Q: The target is a putative bacterial tRNA (cytidine(34)-2'-O)-methyltransferase: MLNAMPAVVLVHPQIPPNTGNIARTCAATQTPLHLIEPLGFELSDRYLKRAGLDYWPYVTLYCHPDWATFLKTAHRHGRLIAFEPAAQQIYWDFTFTESDWLVFGSEPDGIPADVLASCDAFLKIPMWQPAVRSLNLSASVAIALMEVYRQLYSSTA

The starting nanobody, numbered sequentially rather than by an antibody scheme, is: QVQLVESGGGVVQPGRSLRLSCAASGFTLIGYSMGWYRQAPGKQRELVAYIHGGRSPTRYADSVKGRFTISRDNSKNTMYLQMNSLKPEDTAVYYCARYNKYDPKKLYWGQGTQVTVSS

Predicted complex (target, then binder):
Amino acid sequence: MLNAMPAVVLVHPQIPPNTGNIARTCAATQTPLHLIEPLGFELSDRYLKRAGLDYWPYVTLYCHPDWATFLKTAHRHGRLIAFEPAAQQIYWDFTFTESDWLVFGSEPDGIPADVLASCDAFLKIPMWQPAVRSLNLSASVAIALMEVYRQLYSSTA
Amino acid sequence: QVQLVESGGGVVQPGRSLRLSCAASGFTLIGYSMGWYRQAPGKQRELVAYIHGGRSPTRYADSVKGRFTISRDNSKNTMYLQMNSLKPEDTAVYYCARYNKYDPKKLYWGQGTQVTVSS
């Protein structure tokens, strides 16, 4: 079964360096990474060599042709937790589990409506400077993922 | 059985307002994510406004932000789209839709209502 630990889901990522940085974070934390096509780039062997240095062999990577296909897998196991700036609940006030799917949208468009309609919770990463409308996708993933692991470490009695 | 019936379309001059209604039957609106879509001749159907079944905020297409407002009245089992400051480019058939949480390909659609904005 896929979800003995949290997983990261990127919906239609468009910017190769962001996905490469996220993959490195997922490799370091042993977190499965799921990509929902269409992507804004190719995951060719050449891209892997350029982006990855030596870390790509340690990434548990899944590519899915569309959200519907991914959803059939996800709803058998765990909650879909959307991260988006318009959410009302701050992520650090939410209690995570090791079965949670952390869902992030594309850099230009965020999370599509059909994906939001599937999600169980909606969280924001707070920002206090109104001139900054969003964080870089790789930063958002890293912030969210490390809070999840902080909680899981704390809750093991 | 699930049914969605749109009403409130018509022909109006630019700058005027219309309110579309989507009466739901066969299910209770509360808890379901809903949307308004539109399709102009020769164009693909596009999402105009979205309201989540829970606590997430609403979403709007950039072309309608500040002019259109989606809402629901659970006591009447009806969703609304308030369309202010209408423009000729808003001319389209407007459809309401209910999302399926477990299968994004199984949207339930209404029959549509025509909105025509002409001078």

A: All structures and binding effects here are inferred by computation, not observed.

Q: Compare the nanobody's P57→I variant with the start: which is predicted to bind more tightly?

A: P57 lies in CDR2, with unknown contacts because the starting design has no reliable placement on the target. The variant is predicted to bind more tightly and becomes the current lead. I57 rests against target A87, in a loop, and F122, on a strand. Isoleucine probably suits this nonpolar patch, though removing proline may also free the backbone.

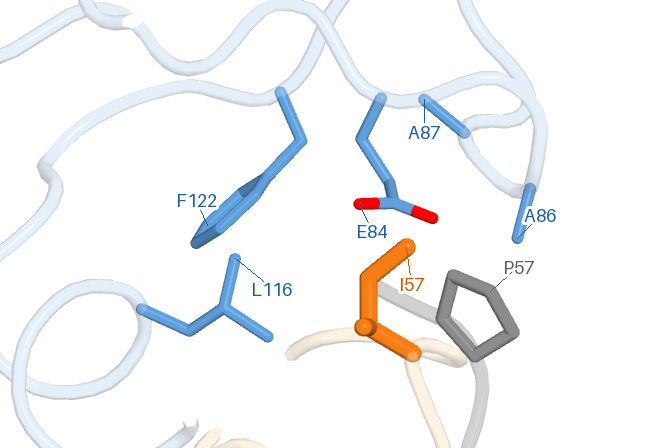
P57→I, with the old side chain gray, the new one orange, and target residues including A87 and F122 blue. Dashes in these pictures mark polar contacts in a single prediction; the discussion ignores those that don't recur across predictions.

Q: Sort K101→Y into one of three bins: stronger binder, weaker binder, or no change.

A: In CDR3, K101 forms a salt bridge with target D120 and meets target S118 through packing and a backbone hydrogen bond. The prediction is a much weaker binder than the current lead. No dependable bound structure emerges, plausibly because neutral tyrosine cannot replace the charge pairing.

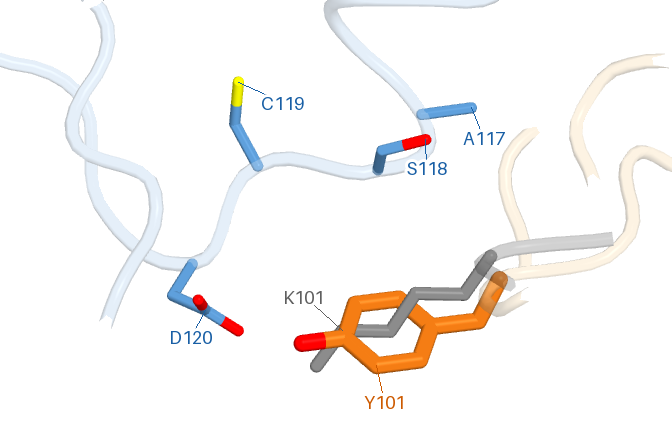
K101→Y, overlaid on the earlier design's pose, beside target S118 and D120.

Q: What does K105→W do to affinity for the target?

A: K105, also in CDR3, lies against A68 in a target helix. The substitution sharply reduces predicted affinity and leaves the nanobody's position uncertain. A broad, rigid ring may fit poorly where a flexible lysine lies.

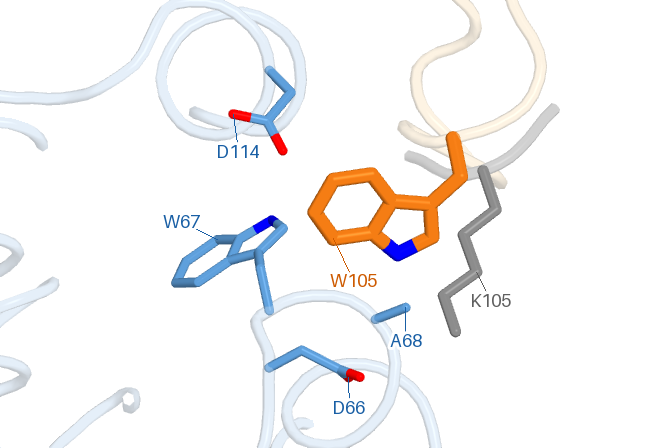
K105→W with target D66, W67, A68 and D114.

Q: Which binds more tightly, the S33→W variant or the current lead?

A: S33 in CDR1 sits against A117, in another target helix. The current lead is predicted to bind far more tightly. The variant cannot be placed reliably, and a likely explanation is that tryptophan needs much more room than serine.

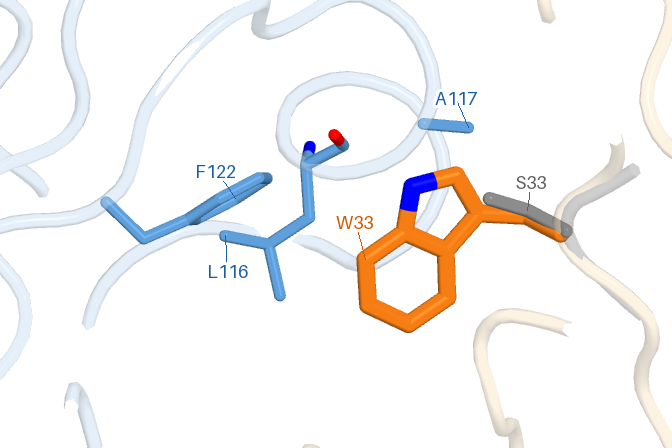
S33→W, overlaid on the earlier pose, with target L116, A117 and F122.

Q: Where does P104→K belong: stronger, weaker or unchanged?

A: P104 in CDR3 nestles among the target's helical residues W67, A68, L71 and D114. Modelled binding is weaker, with no clear docking arrangement. Proline probably both stiffens the loop and offers a compact nonpolar surface, and a flexible, charged lysine does neither well.

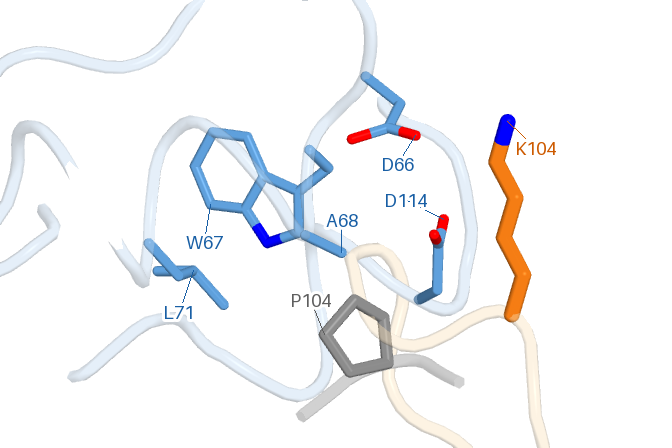
P104→K, superimposed on the earlier pose, with target W67, A68, L71 and D114.

Q: How does S33→N affect affinity?

A: This again replaces the serine touching target A117. Predicted affinity drops steeply, and the new contacts are unresolved. Since even asparagine's modest extra bulk fares badly, as tryptophan does, the position seems to need a very small side chain.

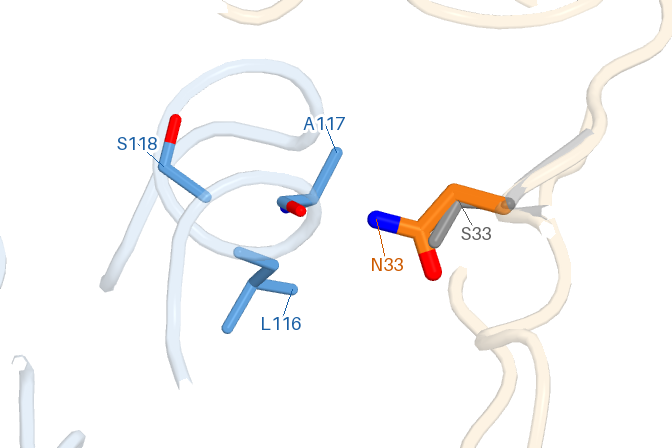
S33→N, laid onto the earlier pose, with target L116, A117 and S118.

Q: Between Y50→V and the current lead, which holds the target more tightly?

A: Y50 in CDR2 packs against target A113 and L116 and hydrogen-bonds to the backbone of A117. The predictions favor the current lead. The variant has no trustworthy placement, but valine lacks the hydroxyl and is probably too short to cover that stretch of helix.

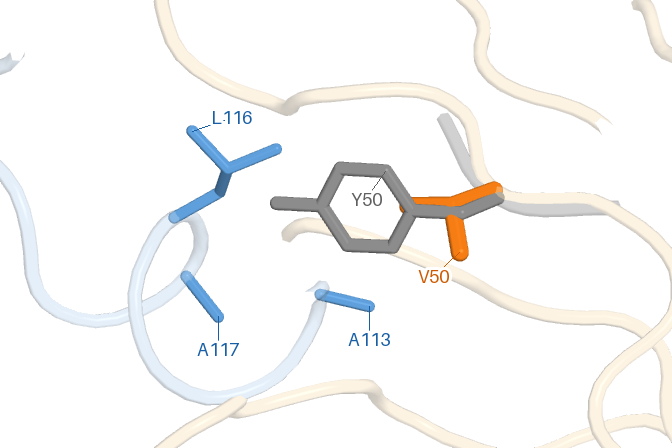
Y50→V, overlaid on the earlier pose, with target A113, L116 and A117.

Q: Does H52→W count as stronger, weaker or no change?

A: H52 in CDR2 hydrogen-bonds to the backbone of target L116 and touches A117 and F122. Computed binding is much weaker, and the bound arrangement is uncertain. The larger ring may crowd this spot between helix and strand and spoil the hydrogen-bond geometry.

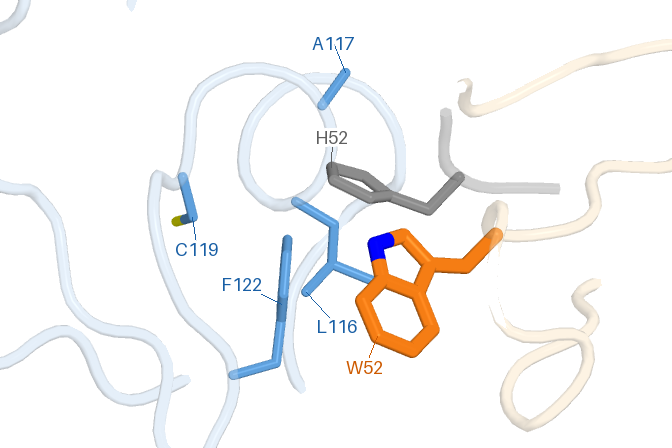
H52→W with target L116, A117, C119 and F122.

Q: What happens to affinity with S56→L?

A: S56 in CDR2 only grazes Q88, in a target loop. Predicted affinity falls a long way, with no convincing complex. So faint a contact does not explain the loss, although the nanobody's own loop may need a small or polar residue here.

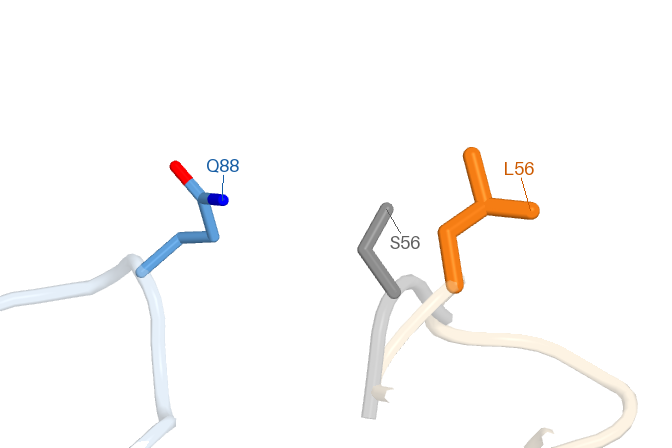
S56→L beside target Q88.

Q: Compare Y50→R with the current lead: which binds more tightly?

A: This removes the tyrosine that covers target A113 and L116 and bonds to the backbone of A117. The current lead is far ahead in predicted binding, and the variant has no settled position. Arginine fares worse than valine, perhaps because it both loses the ring and brings charge to a nonpolar surface.

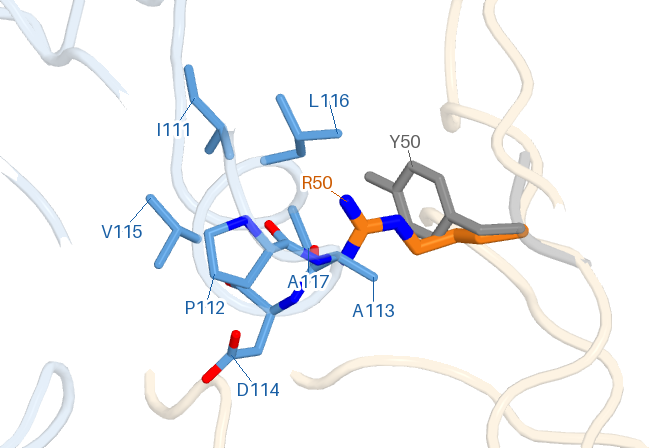
Y50→R, superimposed on the earlier pose, with target residues I111 through A117.

Q: Which bin takes I57→V: stronger, weaker or unchanged?

A: I57 contacts target A87 and F122. The variant is expected to be a weaker binder, and its docking becomes uncertain. Valine is only one carbon smaller, which suggests that isoleucine's reach matters beyond simply replacing proline.

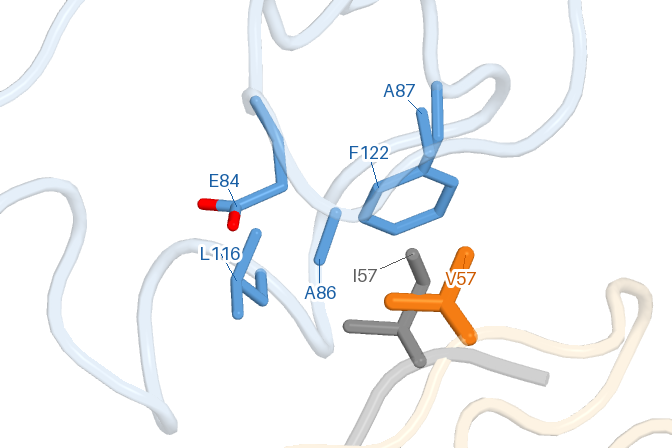
I57→V with target E84, A86, A87 and F122.

Q: What does P104→L do to affinity?

A: The proline sits against target W67, A68, L71 and D114. Leucine greatly reduces modelled affinity and yields no reliable contacts. Taken with the lysine variant, this suggests that the position depends on proline's shape or rigidity, and that nonpolar character alone is insufficient.

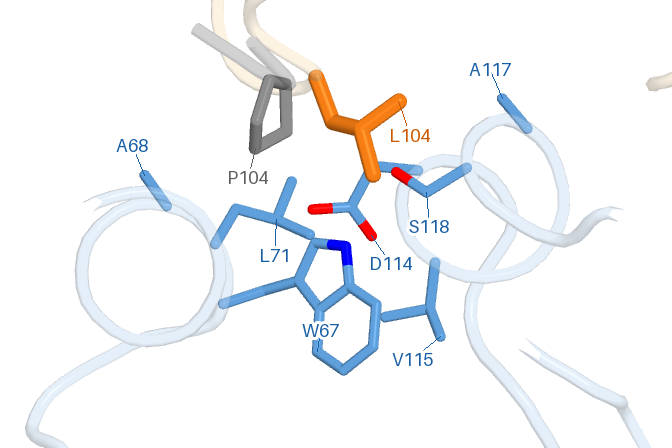
P104→L, laid onto the earlier pose, with target W67, A68, L71 and D114.

Q: Is K105→G stronger, weaker or the same?

A: It strips away the side chain resting on target A68. Predicted binding is far weaker, with no well-defined complex. Glycine may lose that packing and loosen CDR3. With tryptophan also disfavored, lysine's slender shape or charge seems to matter.

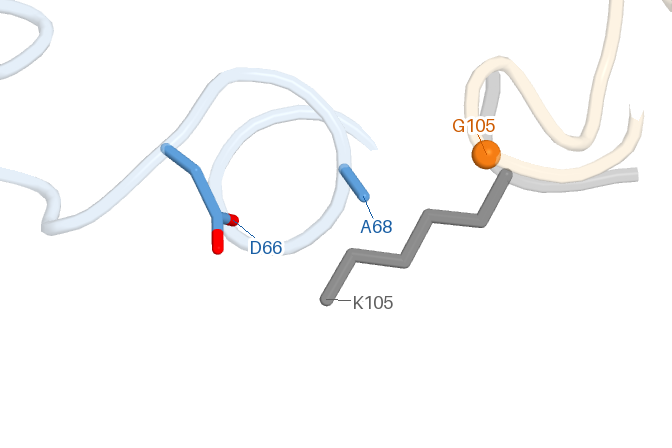
K105→G with target D66 and A68.

Q: How does affinity respond to K101→N?

A: K101 engages target S118 and pairs with D120. Computed affinity drops heavily, and the nanobody's placement is unclear. Asparagine and tyrosine can both form hydrogen bonds, so their shared loss points toward the positive charge as the missing feature.

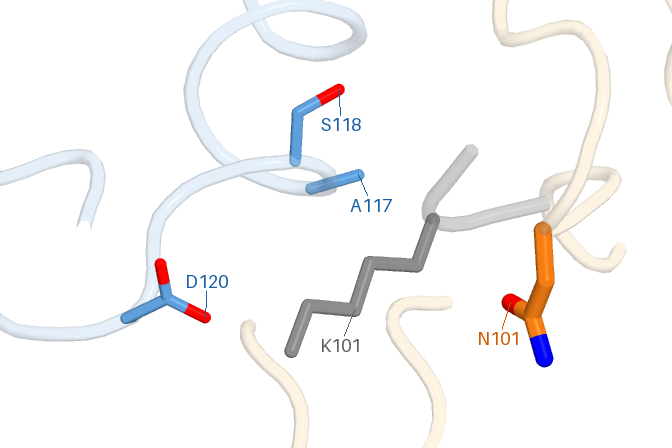
K101→N, overlaid on the earlier pose, with target A117, S118 and D120.

Q: Which is the tighter binder, Y102→R or the current lead?

A: Y102 in CDR3 just brushes target L71. The current lead is predicted to be much tighter, and the variant lacks a dependable pose. The contacts do not account for this, though the ring might support the shape of CDR3.

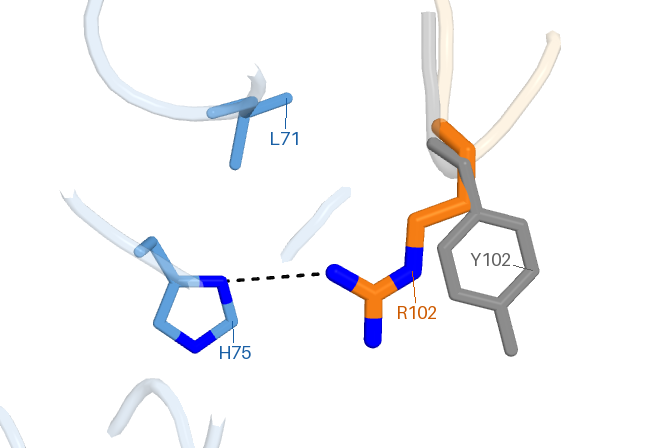
Y102→R with target L71 and H75.

Q: How does R55→E sort: stronger, weaker or unchanged?

A: R55 in CDR2 leans on target F122. The variant is a stronger predicted binder and becomes the current lead, keeping I57. E55 still leans on F122, so the contacts leave the gain unexplained. Reversing the charge may improve the electrostatic balance within CDR2.

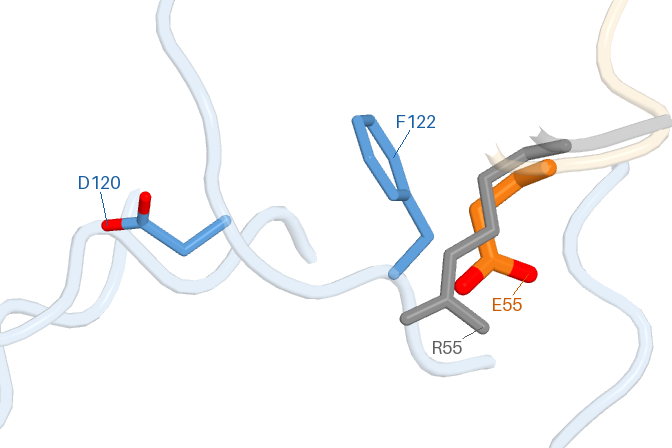
R55→E with target D120 and F122.

Q: What does I30→S do to affinity?

A: I30 in CDR1 has no consistent contact with the target. The substitution raises predicted affinity greatly and joins I57 and E55 in the current lead. S30 makes no lasting contact either, and nanobody P104 loses its packing against target D114. Neither fact explains the gain. A small polar residue may indirectly favor a suitable CDR1 shape.

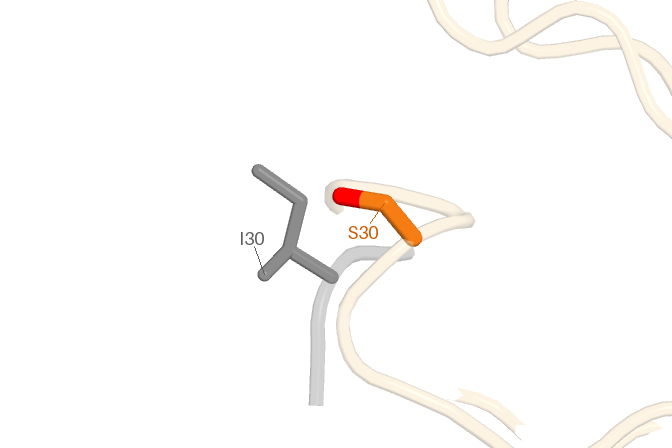
I30→S, with no target residue close enough to be drawn.

Q: Set R59→N against the current lead: which binds more tightly?

A: R59 in CDR2 forms a salt bridge with target E84, hydrogen-bonds to the backbone of I111 and lies against L116. The current lead is predicted to bind far more tightly. N59 only skims those three residues, apparently lacking the reach and charge to hold them. Nanobody P104 regains target D114, and nanobody K105 gains a salt bridge to target D66, but these do not compensate.

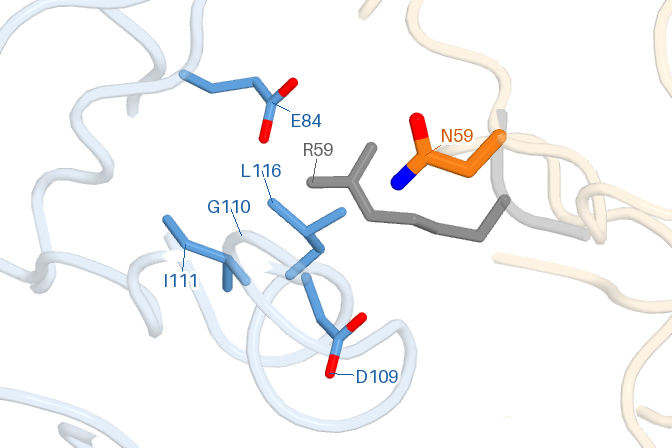
R59→N with target E84, I111 and L116.

Q: Which design is best overall?

A: The one combining P57→I, R55→E and I30→S, which has a confidently modelled interface and far stronger predicted binding than the start: QVQLVESGGGVVQPGRSLRLSCAASGFTLSGYSMGWYRQAPGKQRELVAYIHGGESITRYADSVKGRFTISRDNSKNTMYLQMNSLKPEDTAVYYCARYNKYDPKKLYWGQGTQVTVSS

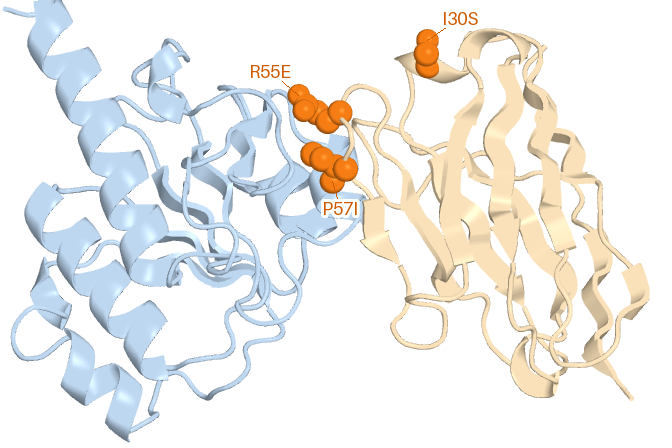
The final complex, with the target pale blue, the nanobody pale orange and side chains that differ from the start as orange spheres.

Q: What does this target want from a binder?

A: The predictions favor close packing around the target helix carrying A113, L116 and A117, flanked by charge pairs. Against that helix, the nanobody offers a small S33, an aromatic Y50 that also bonds to the backbone, and Y99, which no variant tests. Long, positive side chains at nanobody positions 59 and 101 pair with target E84 and D120, respectively.

Target F122 is met by the nanobody's compact H52 ring, nonpolar I57 and E55. In the final model, I57 also touches target E84 and A86, and E55 bonds to the backbone of target Q88. In CDR3, rigid P104 covers target W67, A68 and L71, with K105 also against A68.

The predictions also favor serine at nanobody positions 30 and 56 and tyrosine at 102, despite little or no contact. They argue against adding bulk at 33 or 52, shortening 57, neutralizing 59 or 101, or giving up Y50, P104 or K105.